# Nanobody mutations against a sugar phosphate isomerase

The target was a sugar phosphate isomerase from Pseudomonadota.

Target sequence: MHPRVCLHQVAFMAEPTAAFVAFCRDIEVGHCTLVTPKLGQPGELEAARSALAETGVKAGCINHPFAMRPDLERDSGDATAGLLQAIDMAADLGAPSIYLVTGGRGGLSWEAAAARFADLIAPCREAAQKKGVALLVENASALNVDIHIAHTLPDTTRLARVAGIGVCIDIQPCWMEAGLRENIAAAMPLTGLVQVSDYVLGDRTAPNRAVPGDGAVPLERIIGDILELGYGGLFDLELVGPRIEEEGARAASERAADYLSNLLTKLGA

Starting nanobody (VHH), numbered sequentially along the chain: QLQLVESGGGLVQAGGSMRLSCAASRNVFDMEVGWHRQAPGKQRELVAKITFYSISYADSVKGRFTISRDNTKNTVYLQMNSLKVEDTAVYYCAAFDFFEIRDYWGQGTQVTVSS

Structure prediction before any mutation:
Amino acid sequence: MHPRVCLHQVAFMAEPTAAFVAFCRDIEVGHCTLVTPKLGQPGELEAARSALAETGVKAGCINHPFAMRPDLERDSGDATAGLLQAIDMAADLGAPSIYLVTGGRGGLSWEAAAARFADLIAPCREAAQKKGVALLVENASALNVDIHIAHTLPDTTRLARVAGIGVCIDIQPCWMEAGLRENIAAAMPLTGLVQVSDYVLGDRTAPNRAVPGDGAVPLERIIGDILELGYGGLFDLELVGPRIEEEGARAASERAADYLSNLLTKLGA
Amino acid sequence: QLQLVESGGGLVQAGGSMRLSCAASRNVFDMEVGWHRQAPGKQRELVAKITFYSISYADSVKGRFTISRDNTKNTVYLQMNSLKVEDTAVYYCAAFDFFEIRDYWGQGTQVTVSS
């Protein structure tokens, strides 16, 4: 198993975090992404810490929601408080980074929403720096405008600069962009995580992730470009949607990890 | 699939107390769970919500209503004290999944506060 393969917890929300971490060890995946809504459950943070220590699996990143409800415009400061707690969780688990969606813009222009996000995150950026945790913003599908404002890689890079944080490149929502290699190159100095999944042409569901190799995303070319542009971090398998549920989280994740491991080895990662 | 079933509604005198329950078909601790209400001729409004990191209330119910949950029973509660005639509404339990980006709604339970 290639050491840069990382597995995201999102397909395993019905299981204890300790069981998910043990599964990562069993399939020889050395890194995982854990999610704060799960870690915030009673006993889950302590169980996660113990499972990581016992298995040798490392928390490669933490996924945290931000101002999803109601939105950035109307957030009372709850999103800031929630992220301060997530930073403490990440530091506790030894995770080097947290990646976010922002929350929706409400009635604000994109520029006003970006400034609002920057204001809300400013105390979190300071706290994260003191604890050695990087904050990242991801690009996400434009179908999610109610919970996020960064839907293209250029807009995500611009937002990251406005907010003074890094980027999580999610290949699946951006693979079709014109000038994709240039967009990746522009984001690369800020990039702290890359996420991998596939898309089957004609799938109209949401979410609609597929196991790498099952769809139309030219993963060999895109990951090759990412490596040529100097990315040295983890490749995180974020597998969610009806196709993943139908195959089963364990079977889909093992098959996805094997594909990505073989591809990274082929590319000389 | 998540199903939510409300219970505990009914008729109560002004100044009285009532507890609503929302039974979930599975664990919802990793979700935002809230109580909404809709009075006759009015729009549905959020009353209270709970996440793993916060609890919040509408101004109209602060100090009178308390949201809580019992993870061992997959149940979320709304304790309503010092009830007013203006609290008369259908009360709905709702859950929002942060990762599926999906809302789930219960069928509602009627609360009627008589003077």

All structures and outcomes here were computed predictions, not laboratory measurements.

## Step 1: F52W

Applied to the starting design, F52W was predicted to favor binding. In CDR2, F52 had rested against target residues T36, P37, G40 and M89. Tryptophan kept these contacts and also reached H64 and Q85, so its larger ring probably filled the site more completely. The variant became the parent sequence, the basis for the next comparison.

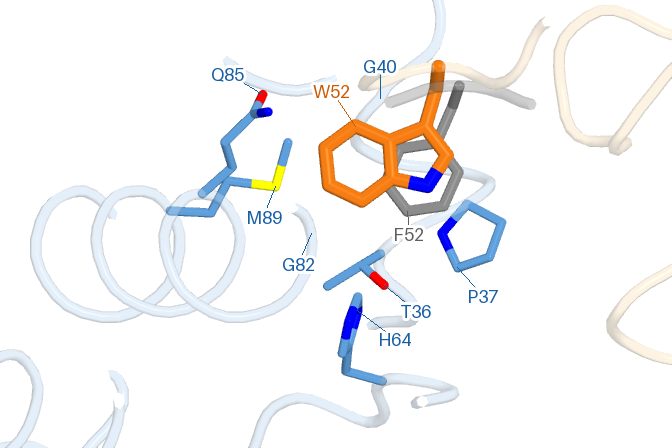
F52W, with the old side chain in gray, the new one in orange, and target residues including P37, H64, Q85 and M89 in blue. Only one of the repeated predictions is pictured each time, with dashes for its possible hydrogen bonds; only those that persist from model to model count as bonds in the text.

## Step 2: W52H and F96Y

The binder was changed by W52H and F96Y, and predicted binding was severely impaired. W52 had occupied the site around target P37 and M89, while F96 in CDR3 had lain against target M68 and R69. The variant could not be placed reliably on the target. Both mutations put more polar groups at packing positions, but their effects could not be separated. Neither was kept.

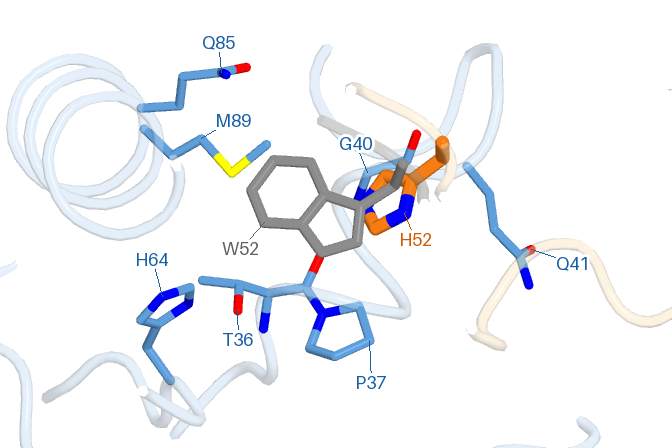
W52H, with the variant laid onto the earlier design's pose, beside target T36, P37, H64 and M89.

## Step 3: Y53W and F96M

With Y53W and F96M, expected affinity declined from that of the parent sequence. Y53 had touched target D78 and G82, with a backbone hydrogen bond to Q85. Tryptophan instead met target H64, P65 and G82 and hydrogen-bonded to the backbone of D78, while binder S54 also gained a hydrogen bond to D78. M96 still touched target R69, but both it and binder I101 lost contact with target M68. That loss may have outweighed the gains, although neither mutation was isolated. Both were dropped.

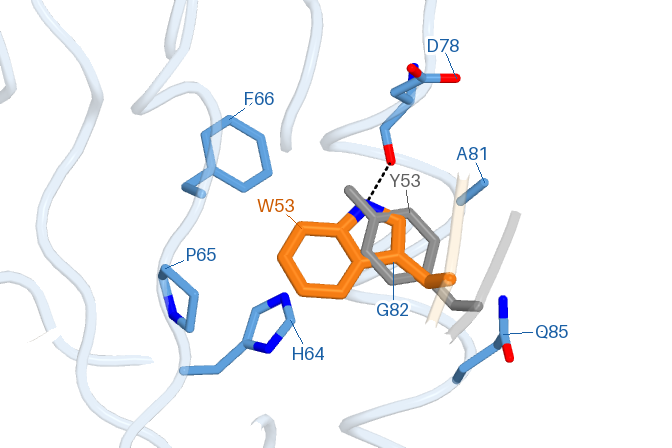
Y53W among target H64, P65, D78, G82 and Q85.

## Step 4: F96V

On its own, F96V strongly disfavored modelled binding and was discarded. Phenylalanine had packed against target M68 and R69, whereas valine left the binder without a dependable placement. A short, branched side chain probably could not replace the broad ring against the methionine and arginine.

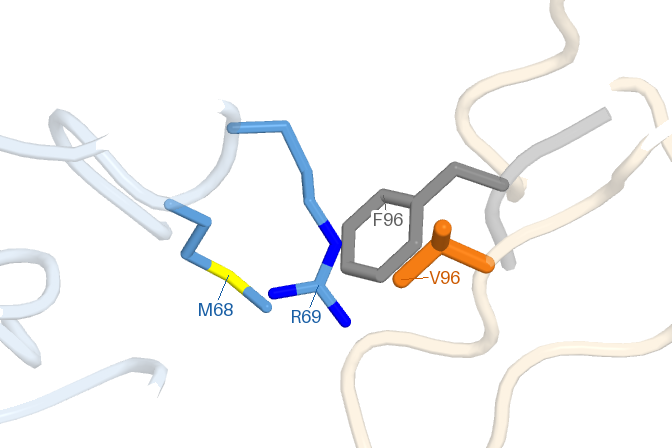
F96V beside target M68 and R69.

## Step 5: Y53G

The mutation Y53G brought a large impairment in predicted binding and was not retained. It removed the side chain that had met target D78 and G82, and no credible bound arrangement emerged. Glycine offers little packing surface and makes loops more flexible, and either property could have contributed.

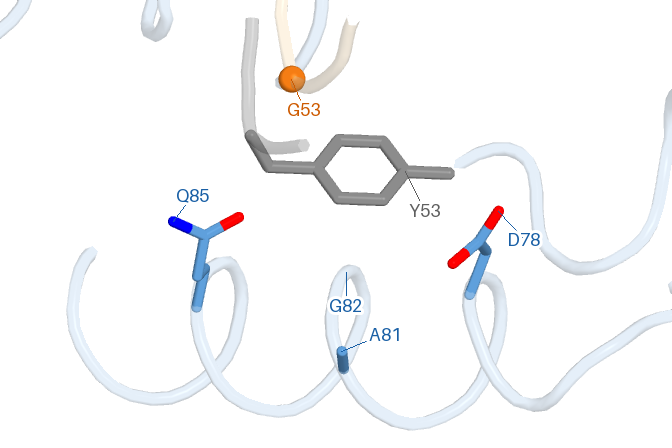
Y53G near target D78, G82 and Q85.

## Step 6: E100K

For E100K, computed affinity improved over the parent sequence. This CDR3 glutamate had made no consistent target contact, and in the starting design it had sat near the similarly negative target E245. Lysine formed a salt bridge with E245, which suggested that an attraction had replaced a charge mismatch. E100K joined F52W in the parent sequence.

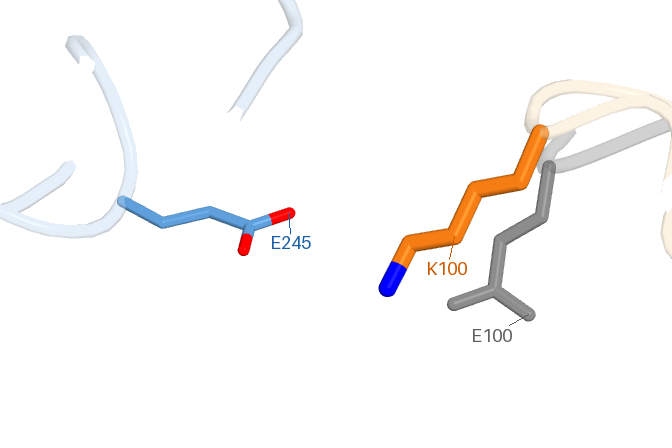
E100K and target E245.

## Step 7: E32S and D103E

Applied together, E32S and D103E were predicted to disfavor binding strongly. Binder position 32 only grazed target R69 before and after, and E103 preserved the salt bridge that D103 had made to that arginine. Binder F29 even gained a contact with target P42. The contacts did not explain the decline, and the pair was dropped.

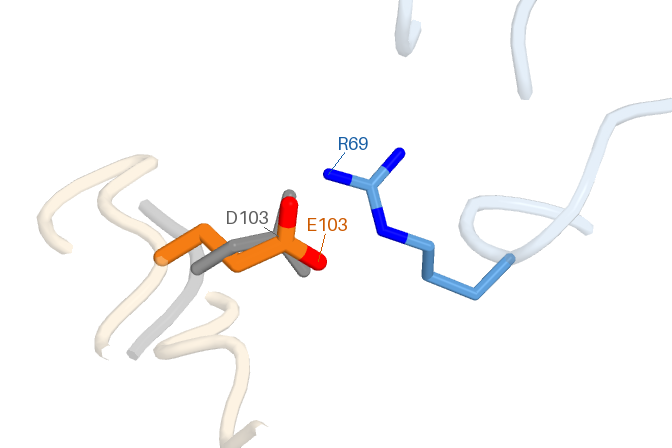
D103E beside target R69.

## Step 8: D30G and Y53T

The binder received D30G and Y53T, and a severe impairment of modelled binding followed. D30 in CDR1 had lain against target M13 and P37, and Y53 against target D78 and G82. The variant's position was too uncertain to assign new contacts. Shortening both side chains may have removed too much packing, though the share of each was unknown. The parent sequence stayed as it was.

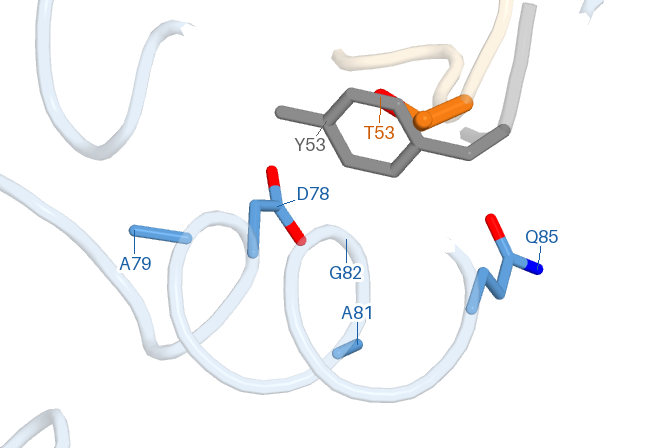
Y53T near target D78, A79, G82 and Q85.

## Step 9: I101F

With I101F, predicted affinity showed no real departure from the parent sequence. Phenylalanine kept the isoleucine's contacts with target M68 and I147 and added N144. Binder E32 also settled against target R69, and binder K100 against target P207. The site appeared to accept either hydrophobic side chain without rewarding the extra contacts, and I101 was retained.

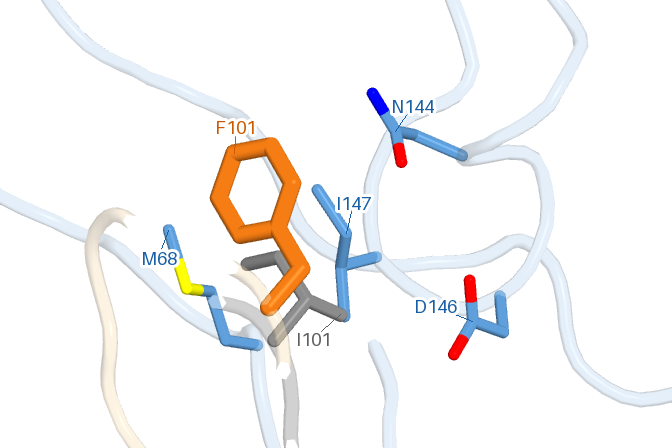
I101F among target M68, N144, D146 and I147.

## Step 10: F29Y

Applied to the parent sequence, F29Y was essentially neutral for predicted binding. F29 in CDR1 had touched target Q41, and tyrosine extended this to G40 and P42. The aromatic ring common to both probably supplied whatever this position contributed. The mutation was not carried forward.

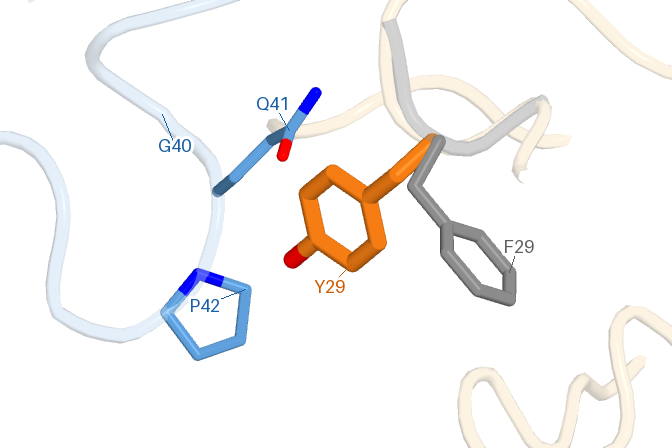
F29Y beside target G40, Q41 and P42.

## Step 11: F99L

Changing the binder by F99L impaired computed binding. F99 in CDR3 had covered a hydrophobic patch formed by target V10, M13, V35 and P37. Leucine kept the first three but no longer reached P37, suggesting that the patch needed the span of the ring as well as nonpolar character. F99 stayed.

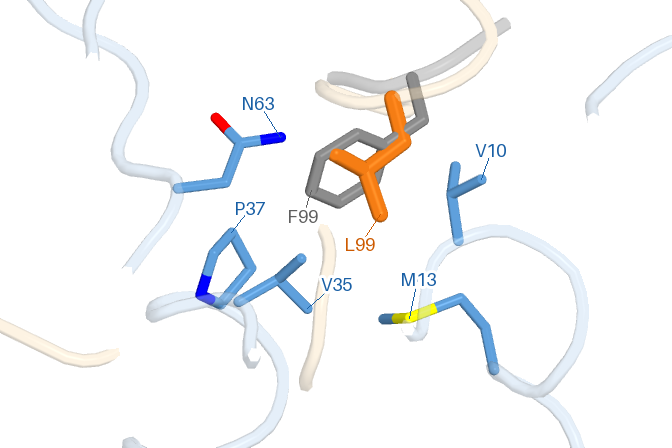
F99L with target V10, M13, V35 and P37.

## Step 12: S56Y

For S56Y, expected affinity fell below that of the parent sequence. S56 in CDR2 had only brushed target D78, and tyrosine found no lasting contact. A small polar residue may have fitted better here, although such sparse contacts left the cause unclear. Serine was kept.

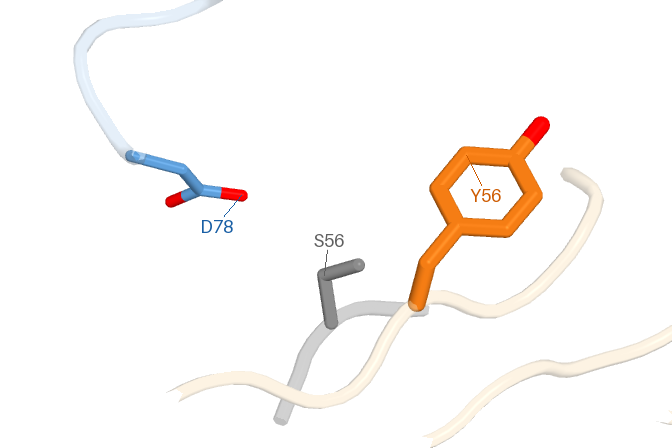
S56Y and target D78.

## Step 13: D103F

Introduced alone, D103F was predicted to be roughly binding-neutral. The salt bridge from D103 to target R69 gave way to packing between the new ring and the arginine. Meanwhile, binder E32 gained both packing and a salt bridge with R69, which may have compensated for the lost charge pair. The parent sequence kept D103.

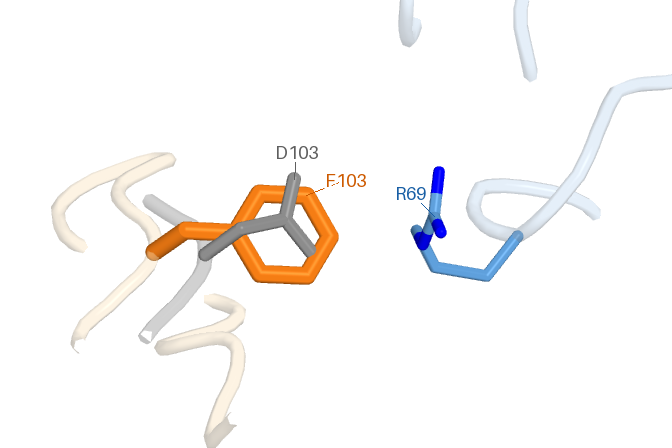
D103F beside target R69.

## Step 14: D30I and S54K

The binder was changed by D30I and S54K, and modelled binding was greatly impaired. I30 kept the contacts with target M13 and P37 and added K38 and Q41. K54 packed against target D78 and formed a salt bridge with it, where serine had made only glancing contact. Binder E32 gained a salt bridge to target R69, while binder Y53 lost its contact with D78. These mostly added contacts did not account for so large a decline, and neither mutation was kept.

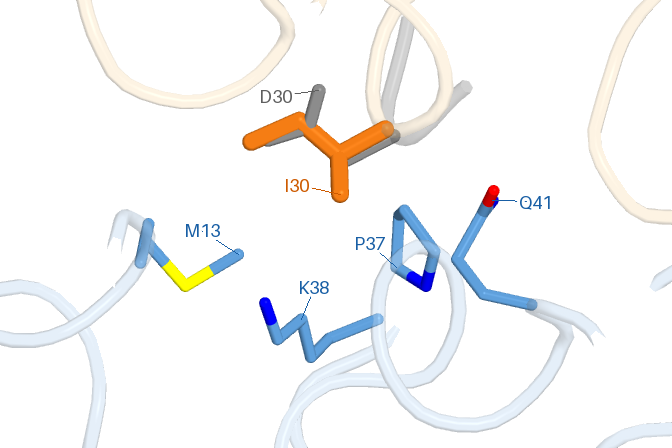
D30I among target M13, P37, K38 and Q41.

## Step 15: Y53L and S54Y

With Y53L and S54Y, predicted affinity improved over the parent sequence. Y53 had touched target D78 and G82, whereas leucine lay against G82, Q85 and M89, with a backbone hydrogen bond to Q85. Y54 covered target D78, A79 and G82, where serine had scarcely reached D78.

The binder also shifted. W52 gained a hydrogen bond to target T36, S56 packed against and hydrogen-bonded to target D78, and F98 lost contact with target P37. The two new side chains probably covered the target helix better as a pair, though neither could be credited alone. Both were kept.

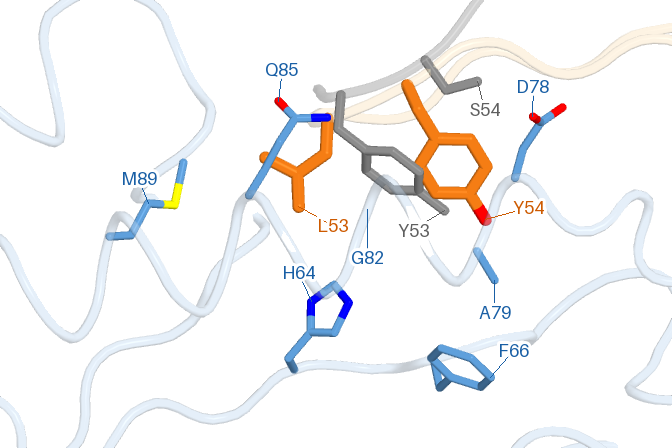
Y53L and S54Y with target D78, A79, G82, Q85 and M89.

## The design with F52W, Y53L, S54Y and E100K

The best design overall carried these four mutations. Its predicted binding was far better than that of the starting nanobody, and its interface was modelled with confidence.

Final sequence: QLQLVESGGGLVQAGGSMRLSCAASRNVFDMEVGWHRQAPGKQRELVAKITWLYISYADSVKGRFTISRDNTKNTVYLQMNSLKVEDTAVYYCAAFDFFKIRDYWGQGTQVTVSS

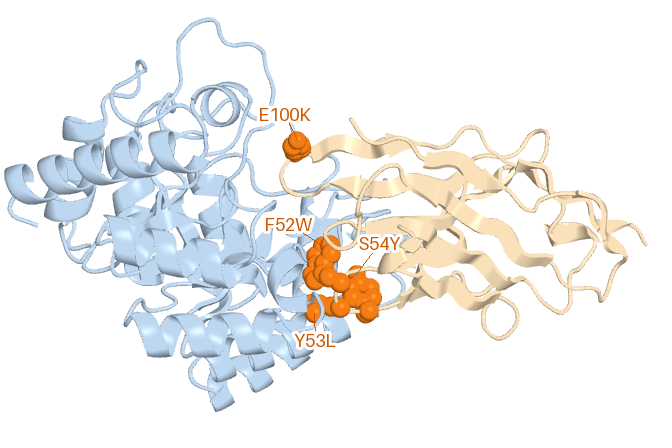
The whole final complex, with the target in pale blue, the binder in pale orange, and the side chains that differ from the start as orange spheres.

## What the predictions favored

In CDR2, the predictions favored a large aromatic residue at binder position 52, with tryptophan lying against target T36, P37, G40 and P65. Next to it, they favored leucine at 53 paired with tyrosine at 54, covering the target's helical surface from D78 to M89. Serine was preferred to tyrosine at 56, where it ultimately hydrogen-bonded to target S76 and D78. Binder K49, never varied, hydrogen-bonded to the backbone of target R69.

In CDR3, they favored phenylalanine at 96 against target M68 and R69, phenylalanine at 99 on the target patch around V10 and V35, and a positive charge at 100 facing target E245. Binder F98, also never varied, added hydrophobic packing. Other binder positions were more tolerant: 101 accepted isoleucine or phenylalanine, 103 aspartate or phenylalanine, and 29 in CDR1 phenylalanine or tyrosine.

The predictions argued against smaller aliphatic residues at binder positions 96 and 99, glycine at 53, and glutamate at 100. W52H, E32S, D103E and the replacements of D30 appeared only in pairs that fared much worse, so they warranted caution without being individually implicated. Added contacts alone were not enough to improve predicted binding.